# Antibody Fv design against the ribosome-associated translation inhibitor RaiA

The target is RaiA from Chitinophagaceae, possibly one domain of it: MKVNLKCLRFSPKEHLKEFVTEKVSKLERFDDKIISAEVTLSIQDGKHVDNKACDIRLVVPGNDLIVKKAATSFEAAILDNVETLQNLLNRKREKAVH

The starting Fv, numbered sequentially along each chain, is: VH: QVQLVQSGAEVKKPGSSVKVSCKASGGTLRNYDISWVRQAPGQGLEWMGWIIPAYRLTNYAQKFQGRVIITADESSNTAYMELNSLKSEDTAVYYCAKDNFNYDSSSSDDSNYYIDIWGQGTMVTVSS VL: DIVLTQTPLSLPVSLGDQASISCRSSQSLENEYGENQLHWYLQKPGQSPKLLIYKASNRASGVPDRFSGSGSGTDFTLKISRVEAEDLGVYFCSQDQGITPITFGAGTKLELK

A model of the two together, with the target as the first chain:
């Protein structure tokens, strides 16, 4: 699975790049047909403490899965999105078995 | 070789709104940040905000928060700035300006953001 | 917001003079790659601004080599080695750190004595 990262108007530190790749790549454990993950990080306007946004688009056969989350840190937003995607992928697999 | 062409001068009454257009040619507007910058007569430059058209992400200067709306229409290759509740202090030349950074690159972690191309400017006069 | 302070605000010159314009920032403009996010623009009378120098010292395309930029951190200088009539106008420094607001110096008017 290819993981593509875009950071809008800021440069991520190496730790954040590695964190994204590590956590998002684990989604392959839940579906081996994932083609790529498109991760977009941005800082939302409006001075909200939860202004670190993460959007993940999983490119899969059929319809892509899209999740969006803002949190107090990028790491928290990424983890929440990965958990949501894991749940969606598990539900998809459970339907296919039955 | 990108060029930005703005709509014509406008005369407005206090309390009204203005919407200035900025049409790009020689390039695709969606790939670049577009800033709006104004200049009151005899004064310096004041940044109002920018938009990243590809992601519909905006950032507004705090002074204009709640009065300015910046949008982009990819099909017409045009950006817009709308300023509401106009006052005489809003009399200025309004510029759109293109950033150098291209989002179409696969490597997008460079920090090379700077305005490189300016529109010709649009005079907005607010008088009673 | 990052404040840019330009000096002088007015710079009277004779043609052929060397000119020097200062821009001082309220905080360092150097990014994690050692690049200074400070840019210079010239606004000629009746025209929109045009880019002269980007990232402190890089001349934009078509800008004559009599223009040079230098400095780092908080202190930056634009120099014109031999002023020509086409160089008259207002010079602005500007900064962009990405997310924080873009700001401009107040401008330096280069004008004939």
């Amino acid at each position: 699975m290819k993981v593509n990262l875009k950071c809008l108007r800021f440069s991520p530190k190496e730790h954040l790049k590695e964190f994204v790749t590590e956590k998002v790549s684990k989604l392959e454990r839940f579906d081996d047909k994932i083609i790529s993950a498109e991760v977009t990080l941005s800082i939302q306007d409006g001075k909200h403490v939860d202004n670190k946004a993460c959007d993940i688009r999983l490119v899969v056969p059929g319809n892509d899965l899209i999740v969006k989350k803002a949190a107090t840190s990028f790491e928290a937003a990424i983890l929440d999105n990965v958990e949501t995607l894991q749940n969606l992928l598990n539900r998809k697999r459970e339907k296919a078995v039955h | 070789q990108v060029q930005l062409v703005q709509s014509g001068a406008e005369v407005k009454k206090p309390g009204s709104s203005v919407k200035v257009s900025c049409k790009a040619s020689g390039g695709t507007l969606r790939n670049y940040d577009i800033s709006w910058v104004r200049q009151a007569p005899g004064q310096g430059l004041e940044w109002m905000g920018w938009i990243i058209p590809a992601y519909r992400l905006t950032n507004y200067a705090q002074k204009f928060q709640g009065r300015v709306i910046i949008t982009a229409d990819e099909s017409s290759n045009t950006a817009y700035m709308e300023l509401n509740s106009l006052k005489s202090e809003d009399t200025a030349v309004y510029y759109c300006a293109k950033d150098n950074f291209n989002y179409d690159s696969s490597s997008s972690d460079d920090s090379n953001y700077y305005i490189d191309i300016w529109g010709q400017g649009t005079m907005v006069t607010v008088s009673s | 917001d990052i404040v840019l302070t330009q000096t002088p605000l007015s710079l009277p010159v004779s043609l052929g003079d060397q000119a020097s314009i200062s821009c001082r920032s309220s905080q360092s403009l150097e990014n994690e790659y050692g690049e200074n996010q400070l840019h210079w623009y010239l606004q000629k009378p009746g025209q929109s601004p045009k880019l002269l120098i980007y990232k402190a010292s890089n001349r934009a395309s078509g800008v004559p080599d009599r223009f040079s930029g230098s400095g780092s951190g908080t202190d930056f200088t634009l120099k014109i080695s031999r002023v020509e009539a086409e160089d008259l106008g207002v010079y602005f420094c500007s900064q962009d750190q990405g997310i924080t607001p873009i700001t401009f110096g107040a401008g330096t008017k280069l004008e004939l004595k």

Nothing here has been tested at the bench, and all structures and effects on binding are computed predictions.

## The surface around target Leu8 and Arg9

The first candidate is heavy-chain p.Tyr55Val + light-chain p.Tyr33Phe. Tyr55, in CDR-H2, rests against target Leu8 and Thr40, while Tyr33, in CDR-L1, only grazes target Ser11. The calculation strongly disfavors the pair, and the starting design remains the parent sequence. No reliable complex is predicted. Valine may be too short to cover Leu8, although its effect cannot be separated from the loss of the light-chain hydroxyl.

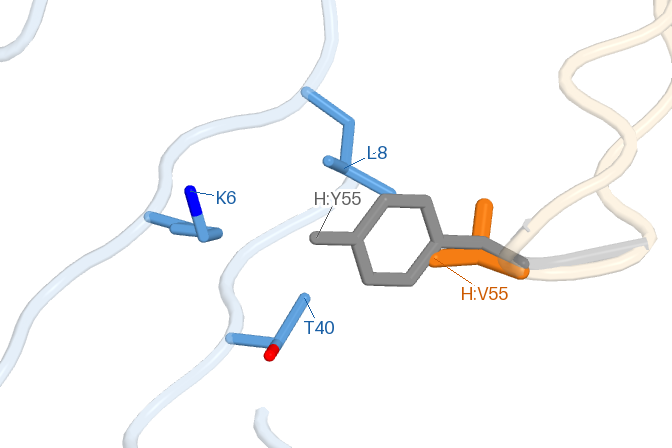
Heavy-chain p.Tyr55Val is overlaid on the parent pose near Lys6, Leu8 and Thr40, with the old side chain gray, the new one orange and target residues blue. These views use one predicted model apiece and draw its polar contacts as dashes; only those that persist from model to model count as bonds in the text.

Heavy-chain p.Ser111Asp + p.Ile115Gly + light-chain p.Ile99Asp alters CDR-H3 and CDR-L3. Ser111 hydrogen-bonds to target Ser11, Ile115 makes no lasting contact, and Ile99 lies against target Arg9 and Ile43. This candidate is heavily disfavored, and its position on the target is uncertain. Placing a carboxylate beside nonpolar Ile43 is one plausible cost, and glycine could also loosen CDR-H3.

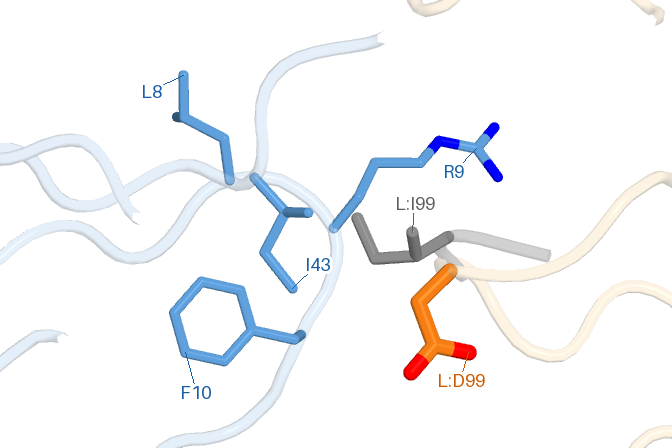
Light-chain p.Ile99Asp is superposed on the parent pose beside target Leu8, Arg9, Phe10 and Ile43.

Light-chain p.Gly98Glu replaces a CDR-L3 glycine whose backbone hydrogen-bonds to target Arg9. The calculation disfavors it by a wide margin. The glutamate contacts target Phe10 and Ser11, hydrogen-bonding to the latter, and heavy-chain Asp33 now packs against Arg9, but the original backbone bond is gone. A side chain here probably keeps the loop from approaching Arg9 as it did.

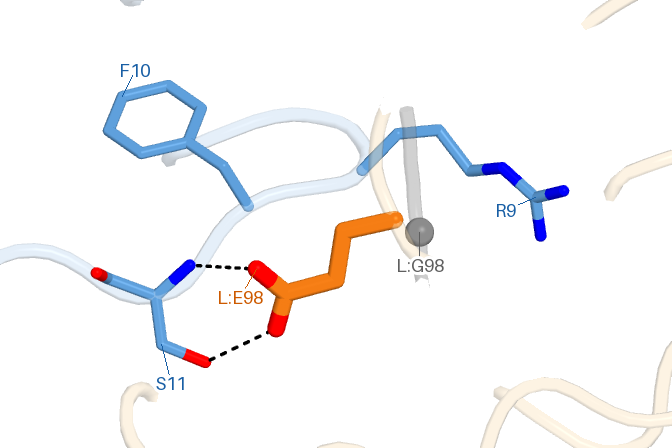
Light-chain p.Gly98Glu is shown with target Arg9, Phe10 and Ser11.

In heavy-chain p.Leu57Lys + light-chain p.Asp96Gly + p.Ile99Asp, the edits replace a leucine touching target Leu8, an aspartate salt-bridged to target Arg9, and the isoleucine beside Arg9 and Ile43. The result is strongly disfavored, with no dependable pose. Two nonpolar side chains become charged while Arg9 loses a counterion, and any of these changes could be responsible.

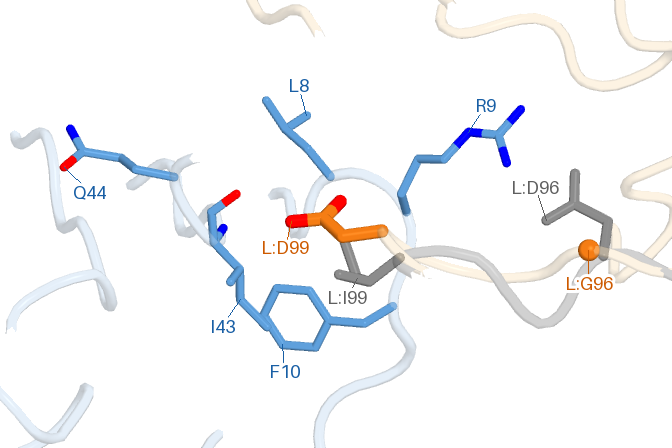
Light-chain p.Asp96Gly + p.Ile99Asp is overlaid on the parent pose near target Leu8, Arg9, Phe10, Ile43 and Gln44.

Heavy-chain p.Leu57Val + light-chain p.Asp96Tyr + p.Ile99Gln changes the same partners of target Leu8, Arg9 and Ile43. The calculation again strongly disfavors the candidate and cannot place it with confidence. Since no new charge is introduced, added charge cannot explain both results. Loss of the Asp96 salt bridge and of nonpolar bulk is common to the two.

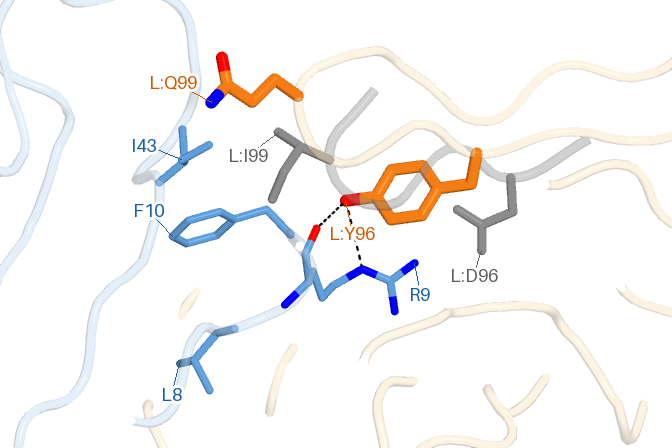
Light-chain p.Asp96Tyr + p.Ile99Gln appears with target Leu8, Arg9, Phe10 and Ile43.

## CDR-H3 and the target's N-terminal segment

Heavy-chain p.Ser105Gly + p.Tyr113Leu edits a serine whose backbone bonds to target Lys6 and a tyrosine that lies against target Arg9 and hydrogen-bonds to its backbone. This pair is disfavored by the calculation. Gly105 only brushes Lys6, and Leu113 keeps the packing but not the hydrogen bond. Heavy-chain Ile52 and Phe101 gain contact with Arg9, whereas heavy-chain Leu57 leaves Leu8 and light-chain Ile99 leaves Arg9. The cost may come from a more flexible loop or from losing a flat ring beside the arginine.

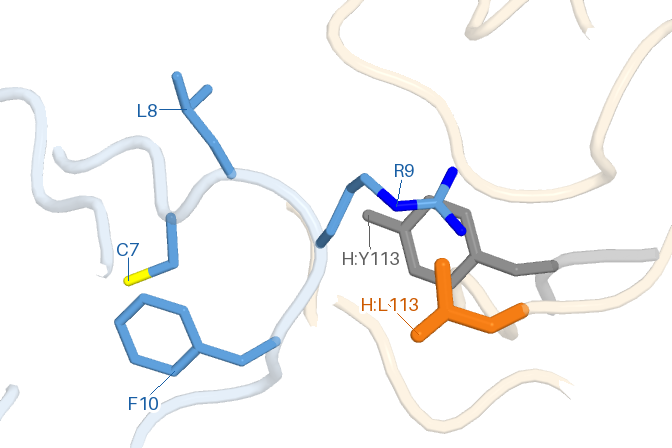
Heavy-chain p.Tyr113Leu is shown with target Cys7, Leu8, Arg9 and Phe10.

The next candidate is heavy-chain p.Ile52Glu + p.Leu57Met + p.Asp109Thr. Ile52 and Leu57 both cover target Leu8, while Asp109 forms a salt bridge with target Lys17 and a backbone hydrogen bond to Ser11. The combination is sharply disfavored and yields no trustworthy pose. Glutamate is likely a poor neighbor for Leu8, and threonine cannot balance the charge of Lys17, but neither edit is isolated.

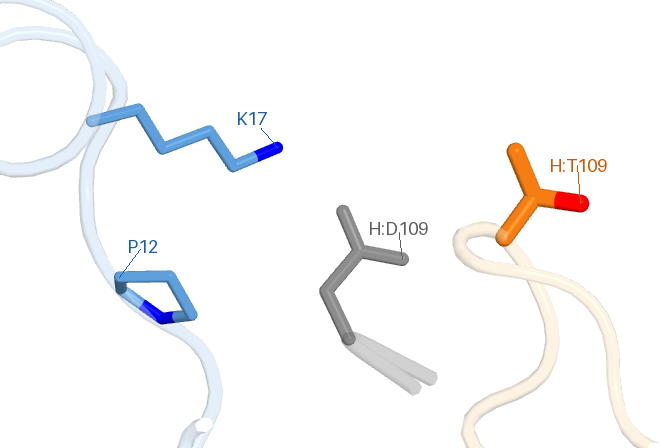
Heavy-chain p.Asp109Thr is placed on the parent pose near target Pro12 and Lys17.

Heavy-chain p.Ser106Trp + light-chain p.Ile99Tyr replaces a serine with no persistent target contact and the isoleucine against target Arg9 and Ile43. The calculation favors this candidate, which becomes the parent sequence. Trp106 spreads across target Asn4, Leu5, Lys6 and Glu38, while Tyr99 retains Ile43 and forms a backbone-to-backbone hydrogen bond with Arg9. The broad indole appears well suited to this strand surface, where even polar side chains offer aliphatic stems to pack against. Either edit, or both, may supply the gain.

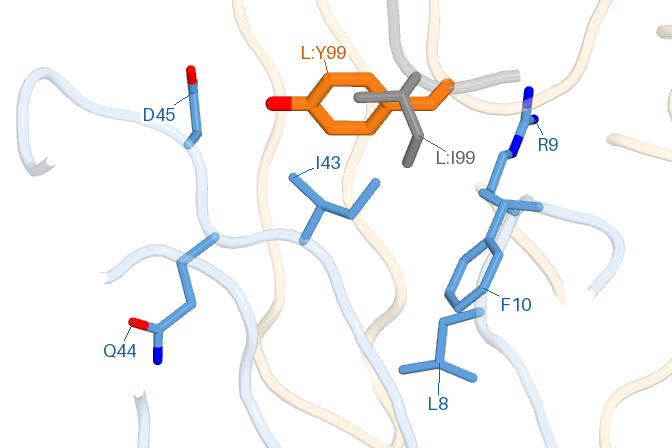
Light-chain p.Ile99Tyr is shown with target Leu8, Arg9, Phe10, Ile43, Gln44 and Asp45.

## The surroundings of target Arg9 and Asp45

Heavy-chain p.Trp50Gln + p.Tyr103Glu + light-chain p.Glu32Phe changes a tryptophan against target Arg9, a tyrosine against target Leu8, and a glutamate in marginal contact with target Ser11 and Pro12. It is strongly disfavored, and no convincing complex emerges. Exchanging two central aromatic rings for polar groups probably removes more than a peripheral phenylalanine could restore.

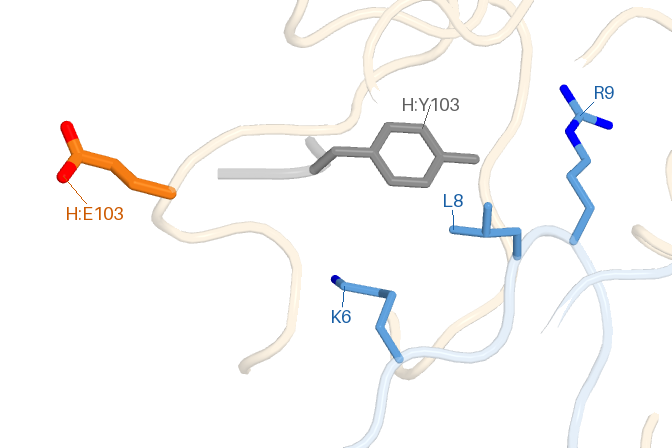
Heavy-chain p.Tyr103Glu is overlaid on the parent pose beside target Lys6, Leu8 and Arg9.

Heavy-chain p.Trp50Arg changes only the tryptophan that packs against target Arg9. The calculation disfavors the edit. Arg50 still touches Arg9, and heavy-chain Asp33 gains packing there, but two positive charges now lie close together. Repulsion is a likely cost, as is the loss of an electron-rich ring that suits a neighboring cation.

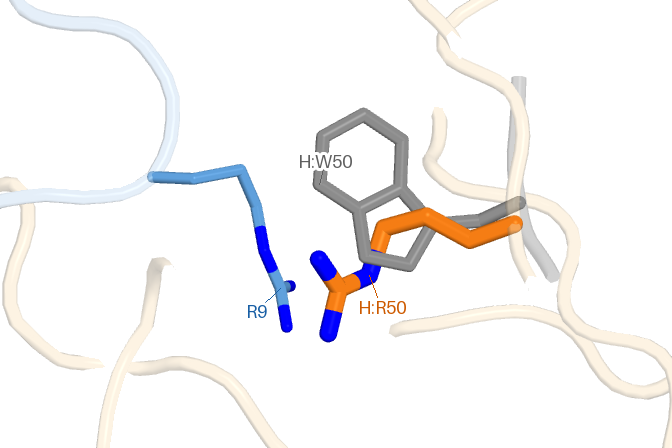
Heavy-chain p.Trp50Arg is shown beside target Arg9.

In heavy-chain p.Asp33Ala + p.Asn59His + p.Ser107Gly, the original aspartate is salt-bridged to target Arg9, the asparagine scarcely reaches target Asp45, and the serine has no stable contact. The candidate is favored by the calculation, and all three edits pass into the parent sequence. Ala33 packs against Arg9, His59 lies against Asp45 and hydrogen-bonds to it, and the Gly107 backbone pairs with that of target Leu5. Heavy-chain Ile52 and Tyr103 also close in on Arg9, whose backbone now bonds to Tyr103 instead of heavy-chain Tyr113. The Asp33 salt bridge thus seems dispensable in this combination, perhaps because heavy-chain Asp99 and light-chain Asp96 still balance the charge. No single edit can be credited.

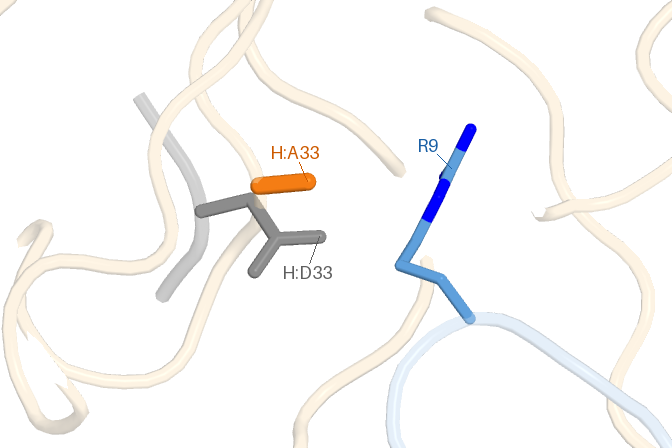
Heavy-chain p.Asp33Ala is shown beside target Arg9.

Light-chain p.Tyr99Lys replaces the tyrosine that touches target Ile43 and pairs its backbone with target Arg9. This change is disfavored by the calculation. Lysine preserves the backbone pairing but loses Ile43, and heavy-chain Tyr103 loses its bond to the Arg9 backbone. Position 99 therefore appears to need a substantial, largely nonpolar side chain, consistent with the earlier aspartate and glutamine candidates.

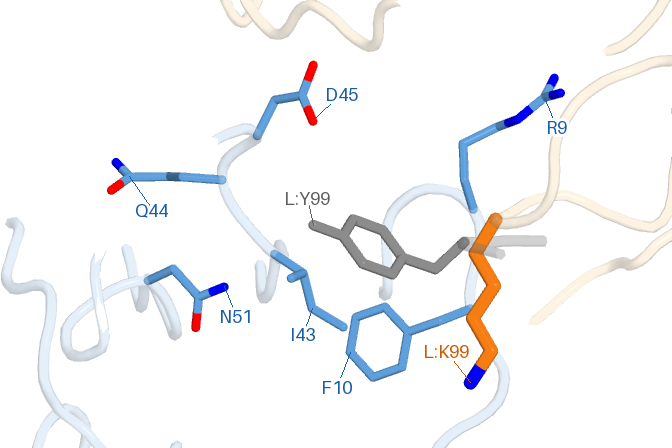
Light-chain p.Tyr99Lys appears with target Arg9, Phe10, Ile43, Gln44, Asp45 and Asn51.

## The Arg9–Phe10 loop and its flanking strands

Heavy-chain p.Ile52Leu + light-chain p.Gly98Val alters two partners of target Arg9, which Ile52 meets through packing and Gly98 through a backbone hydrogen bond. The calculation disfavors the pair by a large margin. Leu52 contacts target Leu8 instead, and Val98 presses against Arg9 and Phe10. Light-chain Tyr99 gains contact with Phe10, but positions 98 and 99 both lose their backbone bonds to Arg9. Heavy-chain His59 trades its bond to Asp45 for the Ile43 backbone, and heavy-chain Leu57 loses a contact with target Ser42. Together with the glutamate result, this suggests that position 98 has little room for a side chain, although Leu52 may contribute.

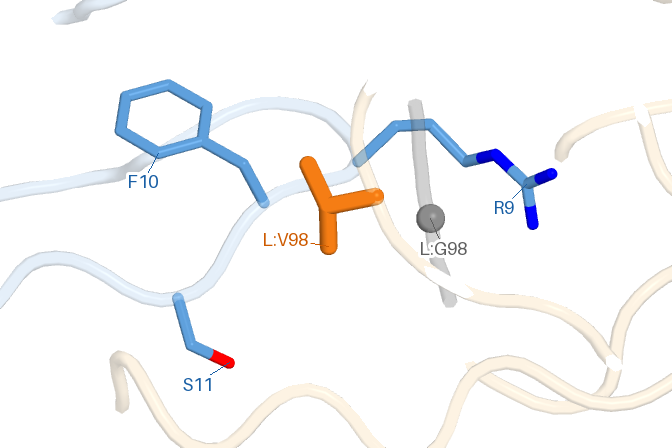
Light-chain p.Gly98Val is shown with target Arg9, Phe10 and Ser11.

Heavy-chain p.Trp106Ser + light-chain p.Asp96Asn + p.Tyr99Asp replaces the tryptophan on the target strands, an aspartate salt-bridged to target Arg9, and the tyrosine against target Ile43. The candidate is strongly disfavored. Ser106 makes no lasting contact, Asn96 offers Arg9 only a neutral hydrogen bond, and Asp99 keeps its backbone pairing but touches Phe10 rather than Ile43. Heavy-chain His59 again switches its bond from Asp45 to the Ile43 backbone, and heavy-chain Leu57 leaves Ser42. The penalty plausibly combines lost aromatic surface with weaker charge pairing.

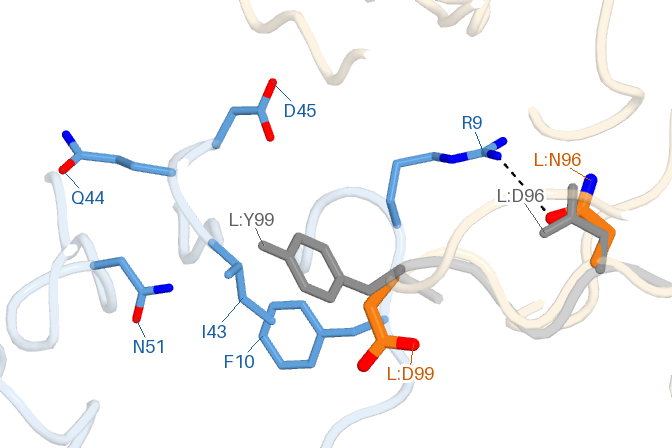
Light-chain p.Asp96Asn + p.Tyr99Asp is shown with target Arg9, Phe10, Ile43, Gln44, Asp45 and Asn51.

Heavy-chain p.Tyr113Phe removes the hydroxyl from a ring that lies against target Arg9 and, in the current parent sequence, hydrogen-bonds to the target Phe10 backbone. The calculation favors this edit, and it is carried forward. Phe113 packs against both Arg9 and Phe10, while heavy-chain Tyr103 gives up its packing on Arg9. The ring seems to matter more than the hydroxyl, whose bond may not repay the cost of shedding water. This also fits the leucine candidate, which lacked the ring.

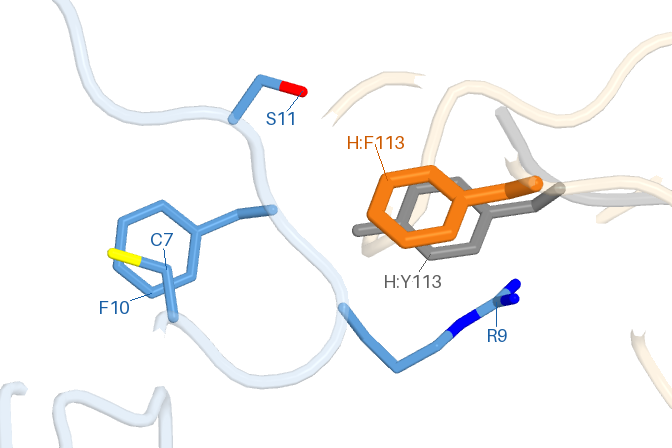
Heavy-chain p.Tyr113Phe appears with target Cys7, Arg9, Phe10 and Ser11.

Heavy-chain p.Tyr55Leu + p.Leu57Tyr + p.Trp106Arg changes three residues facing the target's strands and adjoining loop. Tyr55 covers target Leu8 and hydrogen-bonds to Lys6, Leu57 touches Leu8 and Ser42, and Trp106 spans Asn4, Leu5, Lys6 and Glu38. This candidate is heavily disfavored, with no reliable pose. Leucine cannot keep the bond to Lys6, tyrosine may crowd Leu8, and arginine would put positive charge near Lys6, but their separate effects are unknown.

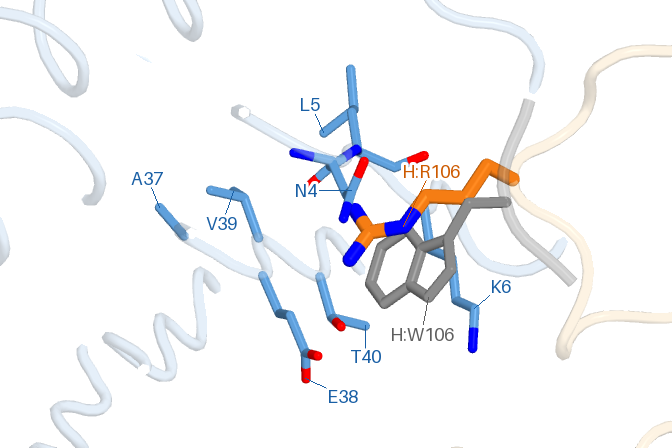
Heavy-chain p.Trp106Arg is overlaid on the parent pose near target Asn4, Leu5, Lys6, Ala37, Glu38, Val39 and Thr40.

## The interface as a whole

The best design carries heavy-chain p.Asp33Ala + p.Asn59His + p.Ser106Trp + p.Ser107Gly + p.Tyr113Phe + light-chain p.Ile99Tyr. The calculation strongly favors it over the starting Fv and models its interface with confidence.

Its sequence is: VH: QVQLVQSGAEVKKPGSSVKVSCKASGGTLRNYAISWVRQAPGQGLEWMGWIIPAYRLTHYAQKFQGRVIITADESSNTAYMELNSLKSEDTAVYYCAKDNFNYDSWGSDDSNFYIDIWGQGTMVTVSS VL: DIVLTQTPLSLPVSLGDQASISCRSSQSLENEYGENQLHWYLQKPGQSPKLLIYKASNRASGVPDRFSGSGSGTDFTLKISRVEAEDLGVYFCSQDQGYTPITFGAGTKLELK

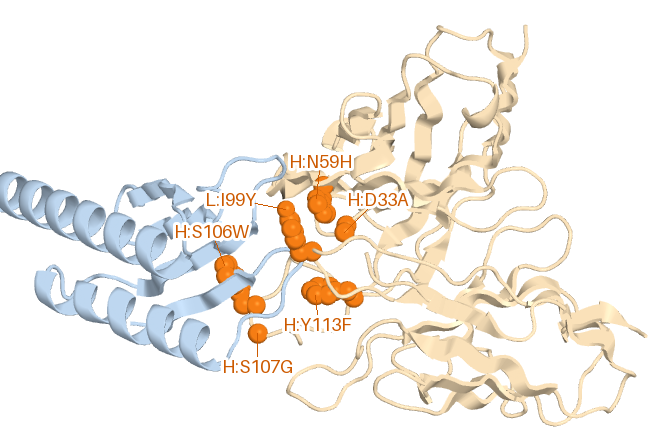
The whole final complex shows the target in pale blue and the Fv in pale orange, with side chains that differ from the start as orange spheres.

The predictions favor a binder built around target Arg9. Heavy-chain Trp50, Ile52 and Phe113 provide aromatic and aliphatic walls, while heavy-chain Asp99 and light-chain Asp96 supply negative charge. Light-chain Gly98 and Tyr99 hold Arg9 through backbone hydrogen bonds, with glycine preferred at 98 and a ring that reaches target Ile43 at 99.

Around this center, the modelled interface covers target Leu8 with heavy-chain Tyr55, Leu57 and Tyr103. It places a broad aromatic at heavy-chain 106 over the strands near target Lys6, and a hydrogen-bonding side chain at heavy-chain 59 beside target Asp45. Support for these positions comes from combined edits and is less direct.

The predictions argue against positive charge beside Arg9, a side chain at light-chain 98, and charged residues at light-chain 99. They also suggest keeping the charge of light-chain Asp96 and the nonpolar cover over Leu8. A polar contact need not always be preserved, since the favored design gives up both the heavy-chain Asp33 salt bridge and the heavy-chain Tyr113 hydroxyl while packing against Arg9.